# Side-chain replacements in a minibinder against a Paenibacillus condensation domain-containing protein

The target was a condensation domain-containing protein from Paenibacillus.

Target sequence: MEPESGAYFQQASFDQKGSFDVEIFRKSLDVLTQRHEALRTNFHMFETGHSQEPLQIVFRRKDSDLSFQDIREMQEAEQQAYIQAFKQEDQARGFNLGTDALMRVQVLQTHEETYHLVWSFHHIVMDGWCLSLVTGEVFGTYFALLEQKQPELAAITPYGQYIEWLERQDERA

Starting binder sequence: MILIISQENMKKLMKIKDEFPPGMSREEMVERIRNSPSIWELLYDEDMSEEEKEEFRRRNSPGLASWLIELAKEELNQ

Modelled complex:
Amino acid sequence: MEPESGAYFQQASFDQKGSFDVEIFRKSLDVLTQRHEALRTNFHMFETGHSQEPLQIVFRRKDSDLSFQDIREMQEAEQQAYIQAFKQEDQARGFNLGTDALMRVQVLQTHEETYHLVWSFHHIVMDGWCLSLVTGEVFGTYFALLEQKQPELAAITPYGQYIEWLERQDERA
Amino acid sequence: MILIISQENMKKLMKIKDEFPPGMSREEMVERIRNSPSIWELLYDEDMSEEEKEEFRRRNSPGLASWLIELAKEELNQ
Repeated sequence: MEPESGAYFQQASFDQKGSFDVEIFRKSLDVLTQRHEALRTNFHMFETGHSQEPLQIVFRRKDSDLSFQDIREMQEAEQQAYIQAFKQEDQARGFNLGTDALMRVQVLQTHEETYHLVWSFHHIVMDGWCLSLVTGEVFGTYFALLEQKQPELAAITPYGQYIEWLERQDERA
Repeated sequence: MILIISQENMKKLMKIKDEFPPGMSREEMVERIRNSPSIWELLYDEDMSEEEKEEFRRRNSPGLASWLIELAKEELNQ
């Protein structure tokens, strides 16, 4: 288990207003996941004699981590308390670098045409791009798929490697 | 070290402990891994030439052996 994994946890949330097709959104997340190796990678450390060595395991294919829950039956105040507790539990869970998908999106339907999205990721995935670029690609692909069009996707930007990331974090050693 | 693998092959690799009966020394485990085509076949890309496979094995043999031995020891300690 990586020490300080919670310190590298990031979470953003926002409302998506209007109709929202969760299954097409899942397809868009899967497109993103297939394009970017970081989203299909798990990270380990293993011992070799007197030192630990980093290991990246890149899966050739992996499903995106998307969940959906309908909470429309809750009244407004109950929804807000539930969402806050949900976000706190998500943060407390964090990410296991060795086993978890390092980005997850959790969708809570609050009203007929209002969906609260909670977007969580480990900082190691963000090295090399920011959340706005990720969400831009996902929603761009989402709307293209809704229109039965081919998504227009930029060339893949280089993803920083775990070894380089560890070197930046291991300054105290 | 970077390993690219399918989820199916990762499951097969996680069963490596079945290759290490009780009492096998670390040196025996390293030699078994080094000489095991079935382990390496799980890790090759589908388009690797034989020359690329040899270089891949040379580059990754120390790290892979150590990692698989740690994985096998972790499973035995459950």

All structures and binding outcomes here were predicted by a model, and experiments might show otherwise.

## 1. M1L+I5A+Q7R+L43I

M1L+I5A+Q7R+L43I was far less likely to bind, by the model, than the starting design, which remained the reference. In the reference, binder M1 lay against target F46 and L55, and binder I5 against target F59. Both belonged to the binder's first strand, which paired with the target through backbone hydrogen bonds. The variant could not be placed reliably. Alanine may have removed useful nonpolar surface, but its effect was not isolated.

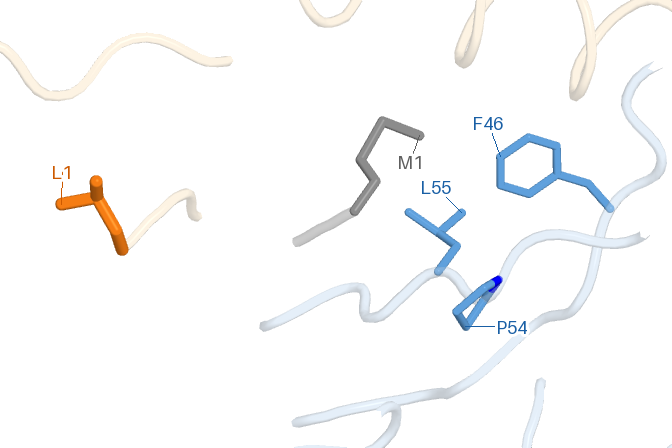
M1L with the variant overlaid on the reference pose, showing the old side chain in gray, the new in orange, and target F46, P54 and L55 in blue. Throughout, dashed lines are the polar contacts of just the one model drawn; some don't hold up in repeat predictions, and the text doesn't count them.

## 2. I2M+I5L+L71I

With I2M+I5L+L71I, predicted binding became far less likely, and the reference was kept. Binder I2 had touched target Q56 and binder I5 target F59, while binder L71 had no consistent partner. All three replacements preserved hydrophobic character, yet no dependable complex emerged, and the old contacts did not explain so large a drop.

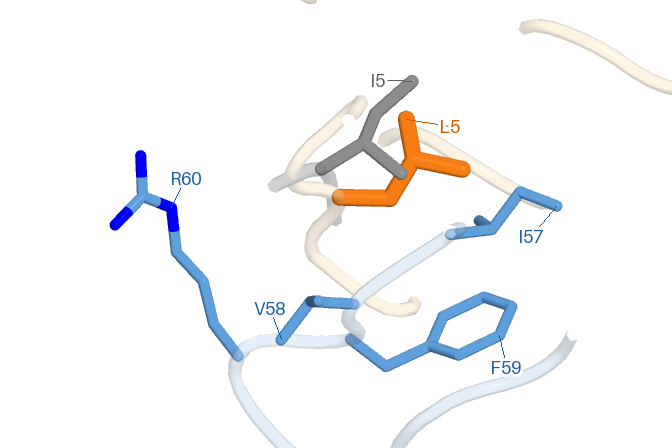
Binder I5L beside target I57, V58, F59 and R60.

## 3. L3V+Q7E

The model rated L3V+Q7E about as likely to bind as the reference, and it was not adopted. The shorter binder V3 lost leucine's contact with target L55 but kept the backbone hydrogen bonds to target Q56 and V58. Binder E7 rested against target F59 and K62 and formed a salt bridge with the lysine, whereas glutamine had only grazed target R61 and K62. The loss and gain may have cancelled, or both may have mattered little.

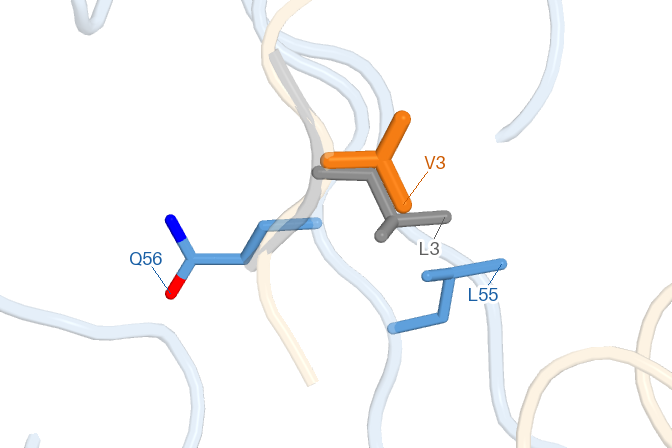
Binder L3V with target L55 and Q56.

## 4. I5F+S6M+L43M

I5F+S6M+L43M made binding much less likely in the model and was discarded. Binder I5 had sat against target F59, with its backbone bonded to target V58 and R60. Binder S6 had brushed target R60, and binder L43 had no regular contact. A phenyl ring may have been too bulky beside the paired strands, although the variant's placement was too uncertain to check this.

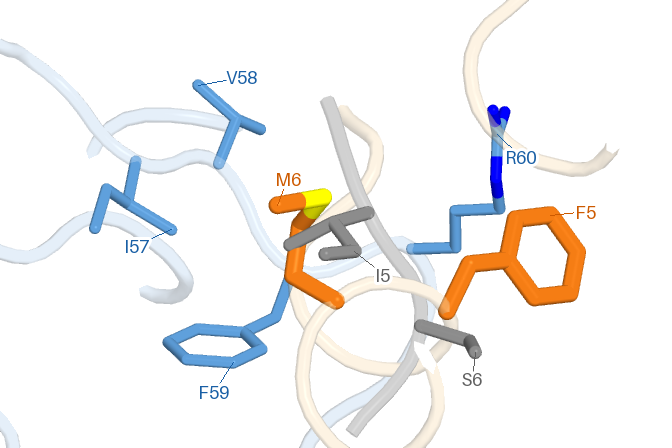
Binder I5F+S6M overlaid on the reference pose, near target I57, V58, F59 and R60.

## 5. I2M+I5L+P22E+L42Y

I2M+I5L+P22E+L42Y was more likely to bind, by the model, and became the reference. The longer, flexible binder M2 reached target V58 as well as Q56. At binder position 5, side-chain contact shifted from target F59 to I57, and the backbone hydrogen bonds survived. Binder E22 and Y42 made no lasting contact with the target. Because I2M+I5L had also appeared in variant 2, the difference between these outcomes lay in the accompanying replacements, perhaps through effects on the binder's own fold.

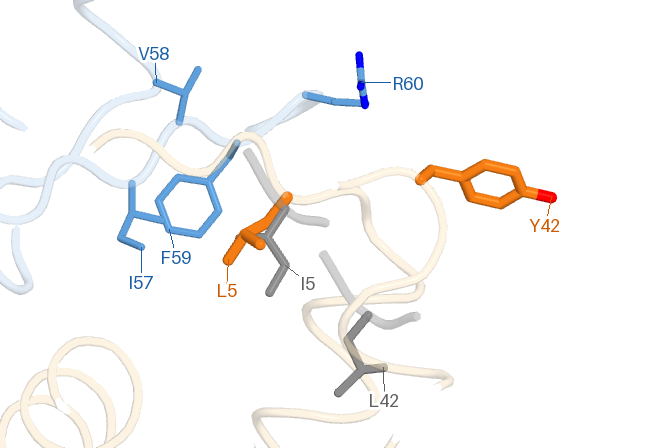
Binder I5L+L42Y, shown with target I57, V58, F59 and R60.

## 6. L3V+F20Y

For L3V+F20Y, the computed likelihood of binding fell sharply, so the reference stood. Binder L3 had contacted target L55, binder F20 had no stable target partner, and the variant gave no trustworthy binding geometry. L3V had been tolerated in variant 3, which suggested that F20Y or the changed background was involved.

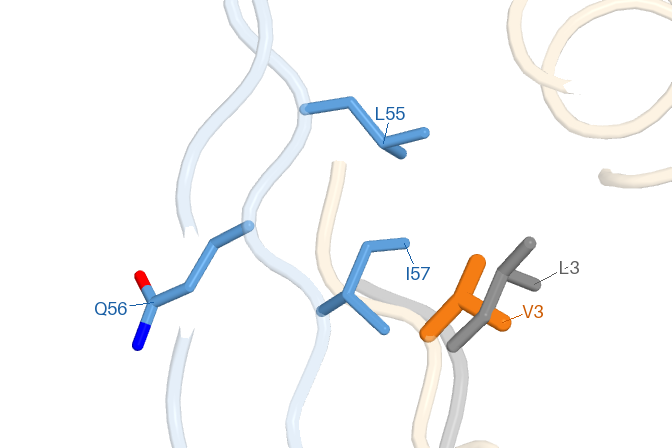
Binder L3V next to target L55, Q56 and I57.

## 7. P62I+E70F+E74K

The variant P62I+E70F+E74K was predicted to be far less likely to bind and was dropped. In the binder's third helix, E70 and E74 had both hydrogen-bonded to target N96 and had leaned on target H44 and T99, respectively. Binder P62 had only skimmed target F46. Neither a phenyl ring nor a charged lysine side chain can accept hydrogen bonds as glutamate does, which may explain why the model found no convincing complex.

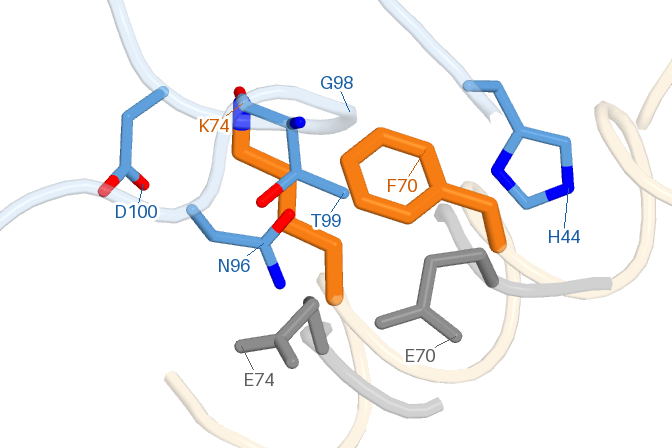
Binder E70F+E74K superimposed on the reference pose, with target H44, N96, G98, T99 and D100.

## 8. N60I+P62I

N60I+P62I raised the modelled likelihood of binding and was carried forward as the reference. Binder I60 lightly touched target L55, where asparagine had made no consistent contact, and binder I62 brushed target E47 and T48 in addition to F46. Elsewhere, binder R59 gained a salt bridge with target E53, and the backbone of binder W67 gained a hydrogen bond to target H44. Binder M1 and S66 lost their contacts with target F46. Since the isoleucines made such light contact, the benefit may have come from a reseating of the third helix.

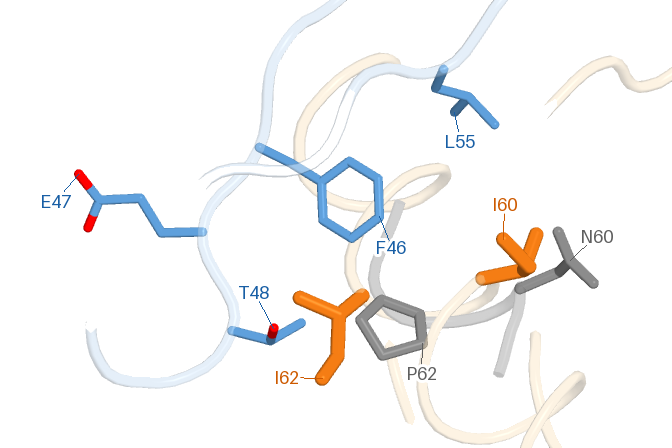
Binder N60I+P62I with target F46, E47, T48 and L55.

## 9. L3W+I4E+E70D

By the model, L3W+I4E+E70D was much less likely to bind, and the reference was retained. Binder W3 kept the strand pairing but lost the contact with target L55, which binder L64 now touched. Binder E4 replaced isoleucine's packing against target R60 with a salt bridge. Binder E70 had hydrogen-bonded to target H44 and N96 and contacted target T99, but aspartate, one methylene shorter, only grazed that histidine. The losses at binder positions 3 and 70 plausibly outweighed any benefit of the new charge pair.

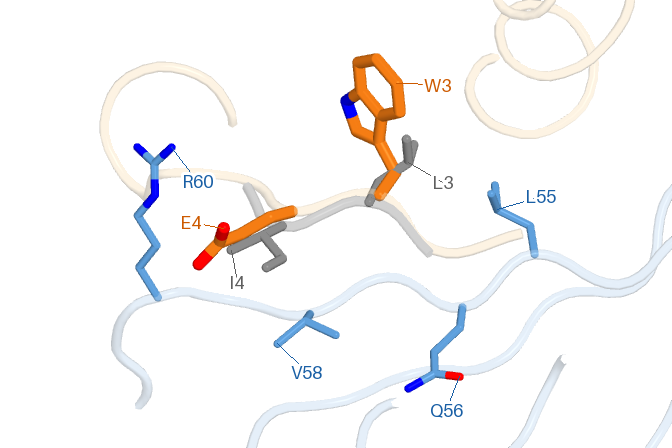
Binder L3W+I4E alongside target L55, Q56, V58 and R60.

## 10. L3V+Q7D+K53Q

The model judged L3V+Q7D+K53Q more likely to bind, making it the new reference. Binder V3 traded contact with target L55 for I57 while keeping its backbone hydrogen bonds. Binder D7 formed a salt bridge with target R61, against which glutamine had merely rested, and binder position 53 still had no settled target contact. Binder M1 regained target F46, and binder L64 met target L55. Both the charge pairing and valine's preference for strands could have helped.

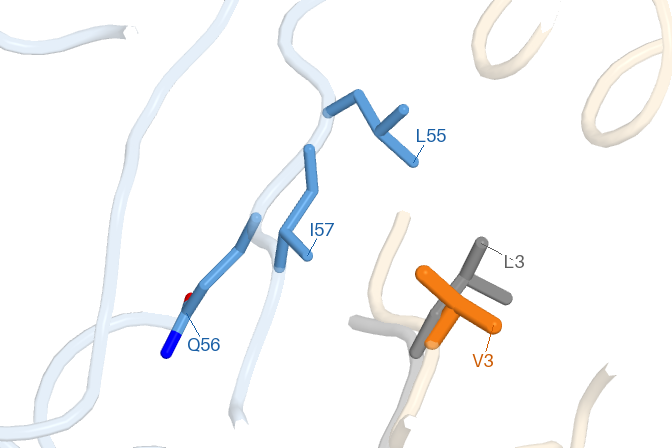
Binder L3V among target L55, Q56 and I57.

## 11. M2I+S36I+M48L+L71I

M2I+S36I+M48L+L71I left the predicted chance of binding about the same, and the reference did not change. Binder I2 kept target Q56 and exchanged target V58 for I163. Binder I71 touched target T99 more lightly than leucine had, while binder V3 picked up target L55. Binder loop positions 36 and 48 had no regular partner before or after. These hydrophobic exchanges appeared tolerable as a group.

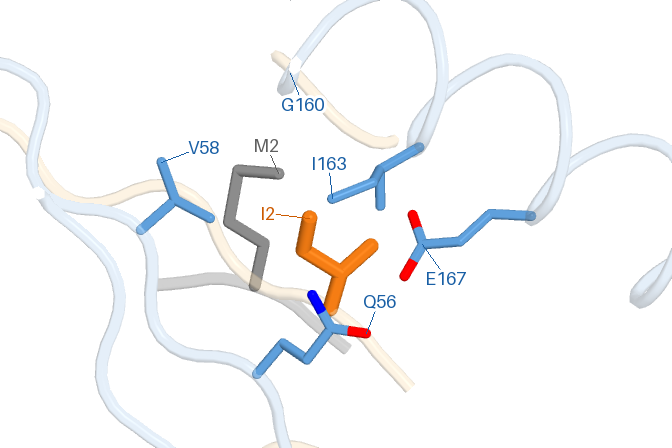
Binder M2I with target Q56, V58, G160, I163 and E167.

## 12. M24L+S36I

M24L+S36I was about as likely to bind as the reference, by the model, and was not retained. Neither binder loop position engaged the target consistently with either side chain. Binder M1 lost its contact with target F46, suggesting that this contact was dispensable.

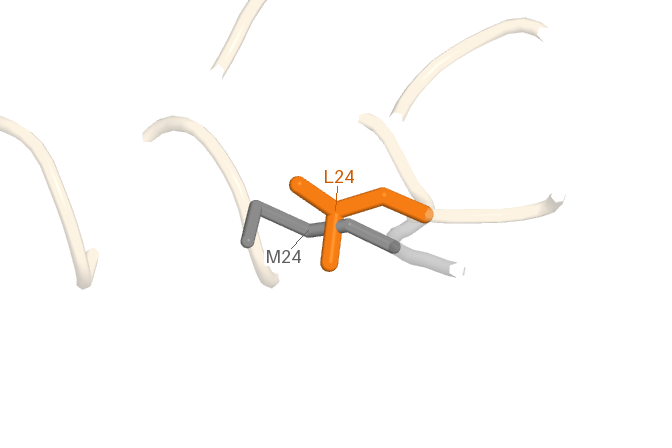
Binder M24L, with no target residue near enough to be drawn.

## 13. R59N+G63V+W67F+E74F

After R59N+G63V+W67F+E74F, modelled binding was far less likely, and the variant was set aside. Binder W67 had lain against target H44, I57 and F59 and donated a hydrogen bond to the backbone of target G98, which a phenyl ring cannot do. R59N removed the charge that paired with target E53. G63V added bulk close to target H44, F46 and L55, while binder E74 had made only glancing contacts. Any of these changes could have contributed, as no reliable complex was available to separate them.

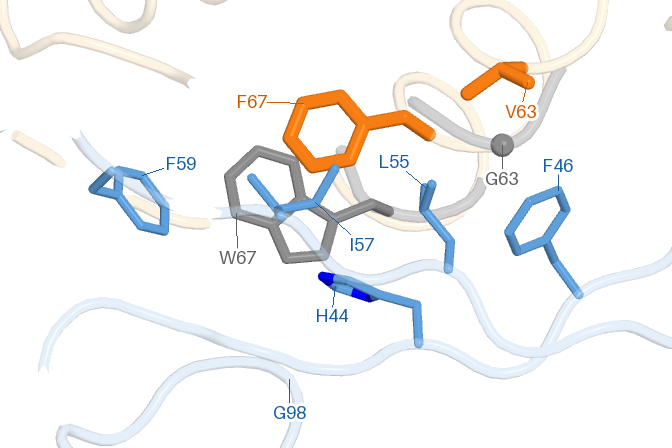
Binder G63V+W67F amid target H44, F46, L55, I57, F59 and G98.

## 14. V3L+M10F+Y42L

V3L+M10F+Y42L was less likely to bind according to the model, so the reference held. Binder L3 contacted both target L55 and I57, but binder L64 lost its contact with that leucine. Binder F10 sat against target F59 as methionine had, and binder position 42 still lacked a consistent partner. The larger residue at position 3 may have displaced binder L64, though these modest shifts did not identify the cause.

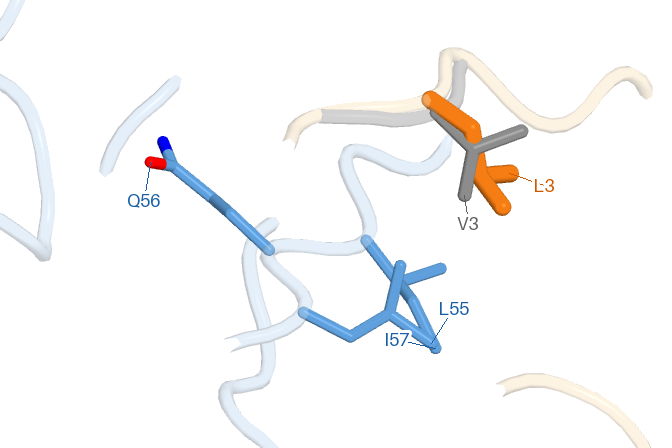
Binder V3L beside target L55, Q56 and I57.

## 15. M2F+I62A

With M2F+I62A, the computed likelihood of binding was essentially unchanged, and the reference stayed. Binder F2 retained target Q56 and met target Y162 instead of V58. Binder I62 had nestled against target F46 and T48, whereas alanine scarcely reached the former. Binder M1 gained a contact with target E53. Either a large side chain at binder position 62 was unnecessary, or the new strand contacts compensated.

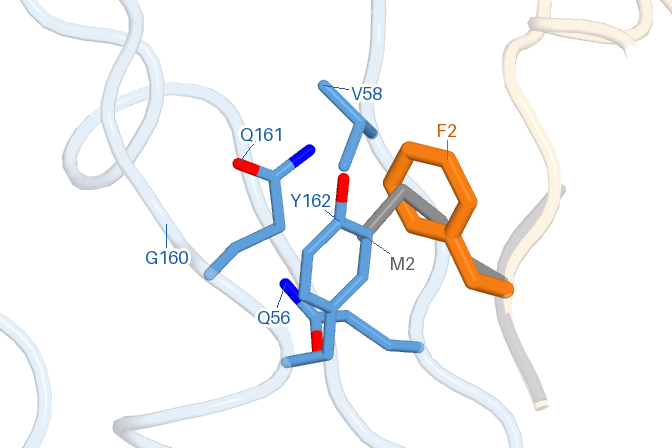
Binder M2F near target Q56, V58, G160, Q161 and Y162.

## 16. M1V+R59M+I62P+L71I

The model found M1V+R59M+I62P+L71I far less likely to bind, and it was not kept. All four original binder residues had contacted the target: M1 at target F46 and L55, R59 at target T48 and E53, I62 at target F46 and T48, and L71 at target T99. The variant's position on the target was unresolved. As in variant 13, removal of the arginine's salt bridge was a plausible but unisolated cause.

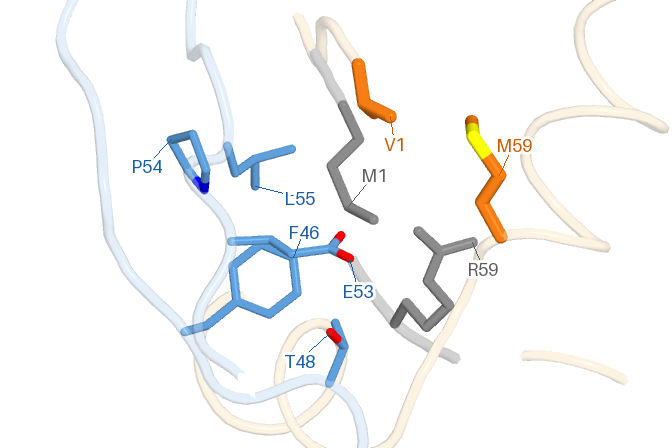
Binder M1V+R59M with target F46, T48, E53, P54 and L55.

## 17. V3G+S66Y

V3G+S66Y greatly lowered the predicted likelihood of binding, leaving the reference in place. Binder V3 had contacted target I57 from within the paired strand, and binder S66 had hydrogen-bonded to target H44. Glycine may have loosened the strand, and tyrosine may have crowded a site suited to a small polar group. Without a dependable model of the complex, neither explanation could be confirmed.

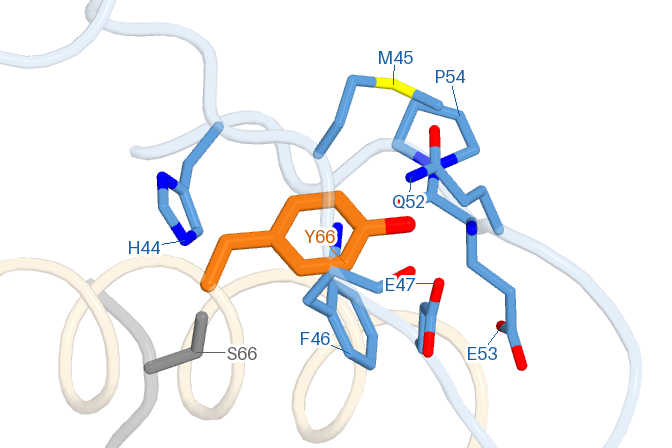
Binder S66Y overlaid on the reference pose, with target H44, M45, F46, E47, Q52, E53 and P54.

## Final design and target preferences

The best design was variant 10, which carried I2M+L3V+I5L+Q7D+P22E+L42Y+K53Q+N60I+P62I. By the model, it was far more likely to bind than the starting design, and its interface was predicted with confidence.

Final binder sequence: MMVILSDENMKKLMKIKDEFPEGMSREEMVERIRNSPSIWEYLYDEDMSEEEQEEFRRRISIGLASWLIELAKEELNQ

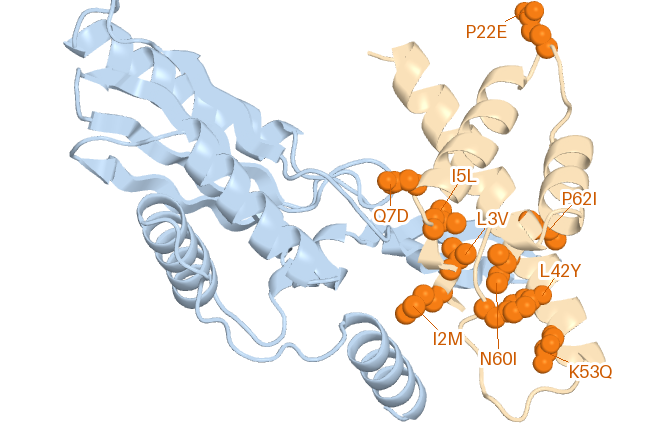
The whole final complex, with the target in pale blue, the binder in pale orange, and side chains that differ from the start as orange spheres.

The predictions favored a binder whose residues 1 to 5 paired, backbone to backbone, with target P54, Q56, V58 and R60. Medium-sized hydrophobic side chains suited this region: binder M1 against target F46 and L55, binder V3 and L5 against target I57, and nearby binder M10 against target F59. Binder position 2 accepted methionine, isoleucine or phenylalanine, and an acidic residue at binder position 7 complemented target R61 or K62.

On the third helix, the favored design paired positive binder R59 with target E53, nonpolar binder I62 with target F46 and T48, and binder L64 with target L55. Binder W67 supplied both a broad aromatic surface and a hydrogen bond to target G98. Small, polar binder S66 and long, acidic binder E70 met target H44, and binder L71 covered target T99.

The predictions disfavored variants with glycine or tryptophan at binder position 3, alanine or phenylalanine at 5, added bulk at 63 or 66, or replacement of binder M1, R59, W67, E70 or E74. Every variant combined several replacements, so these preferences remained inferences, and residues without direct target contact also appeared to influence the outcome.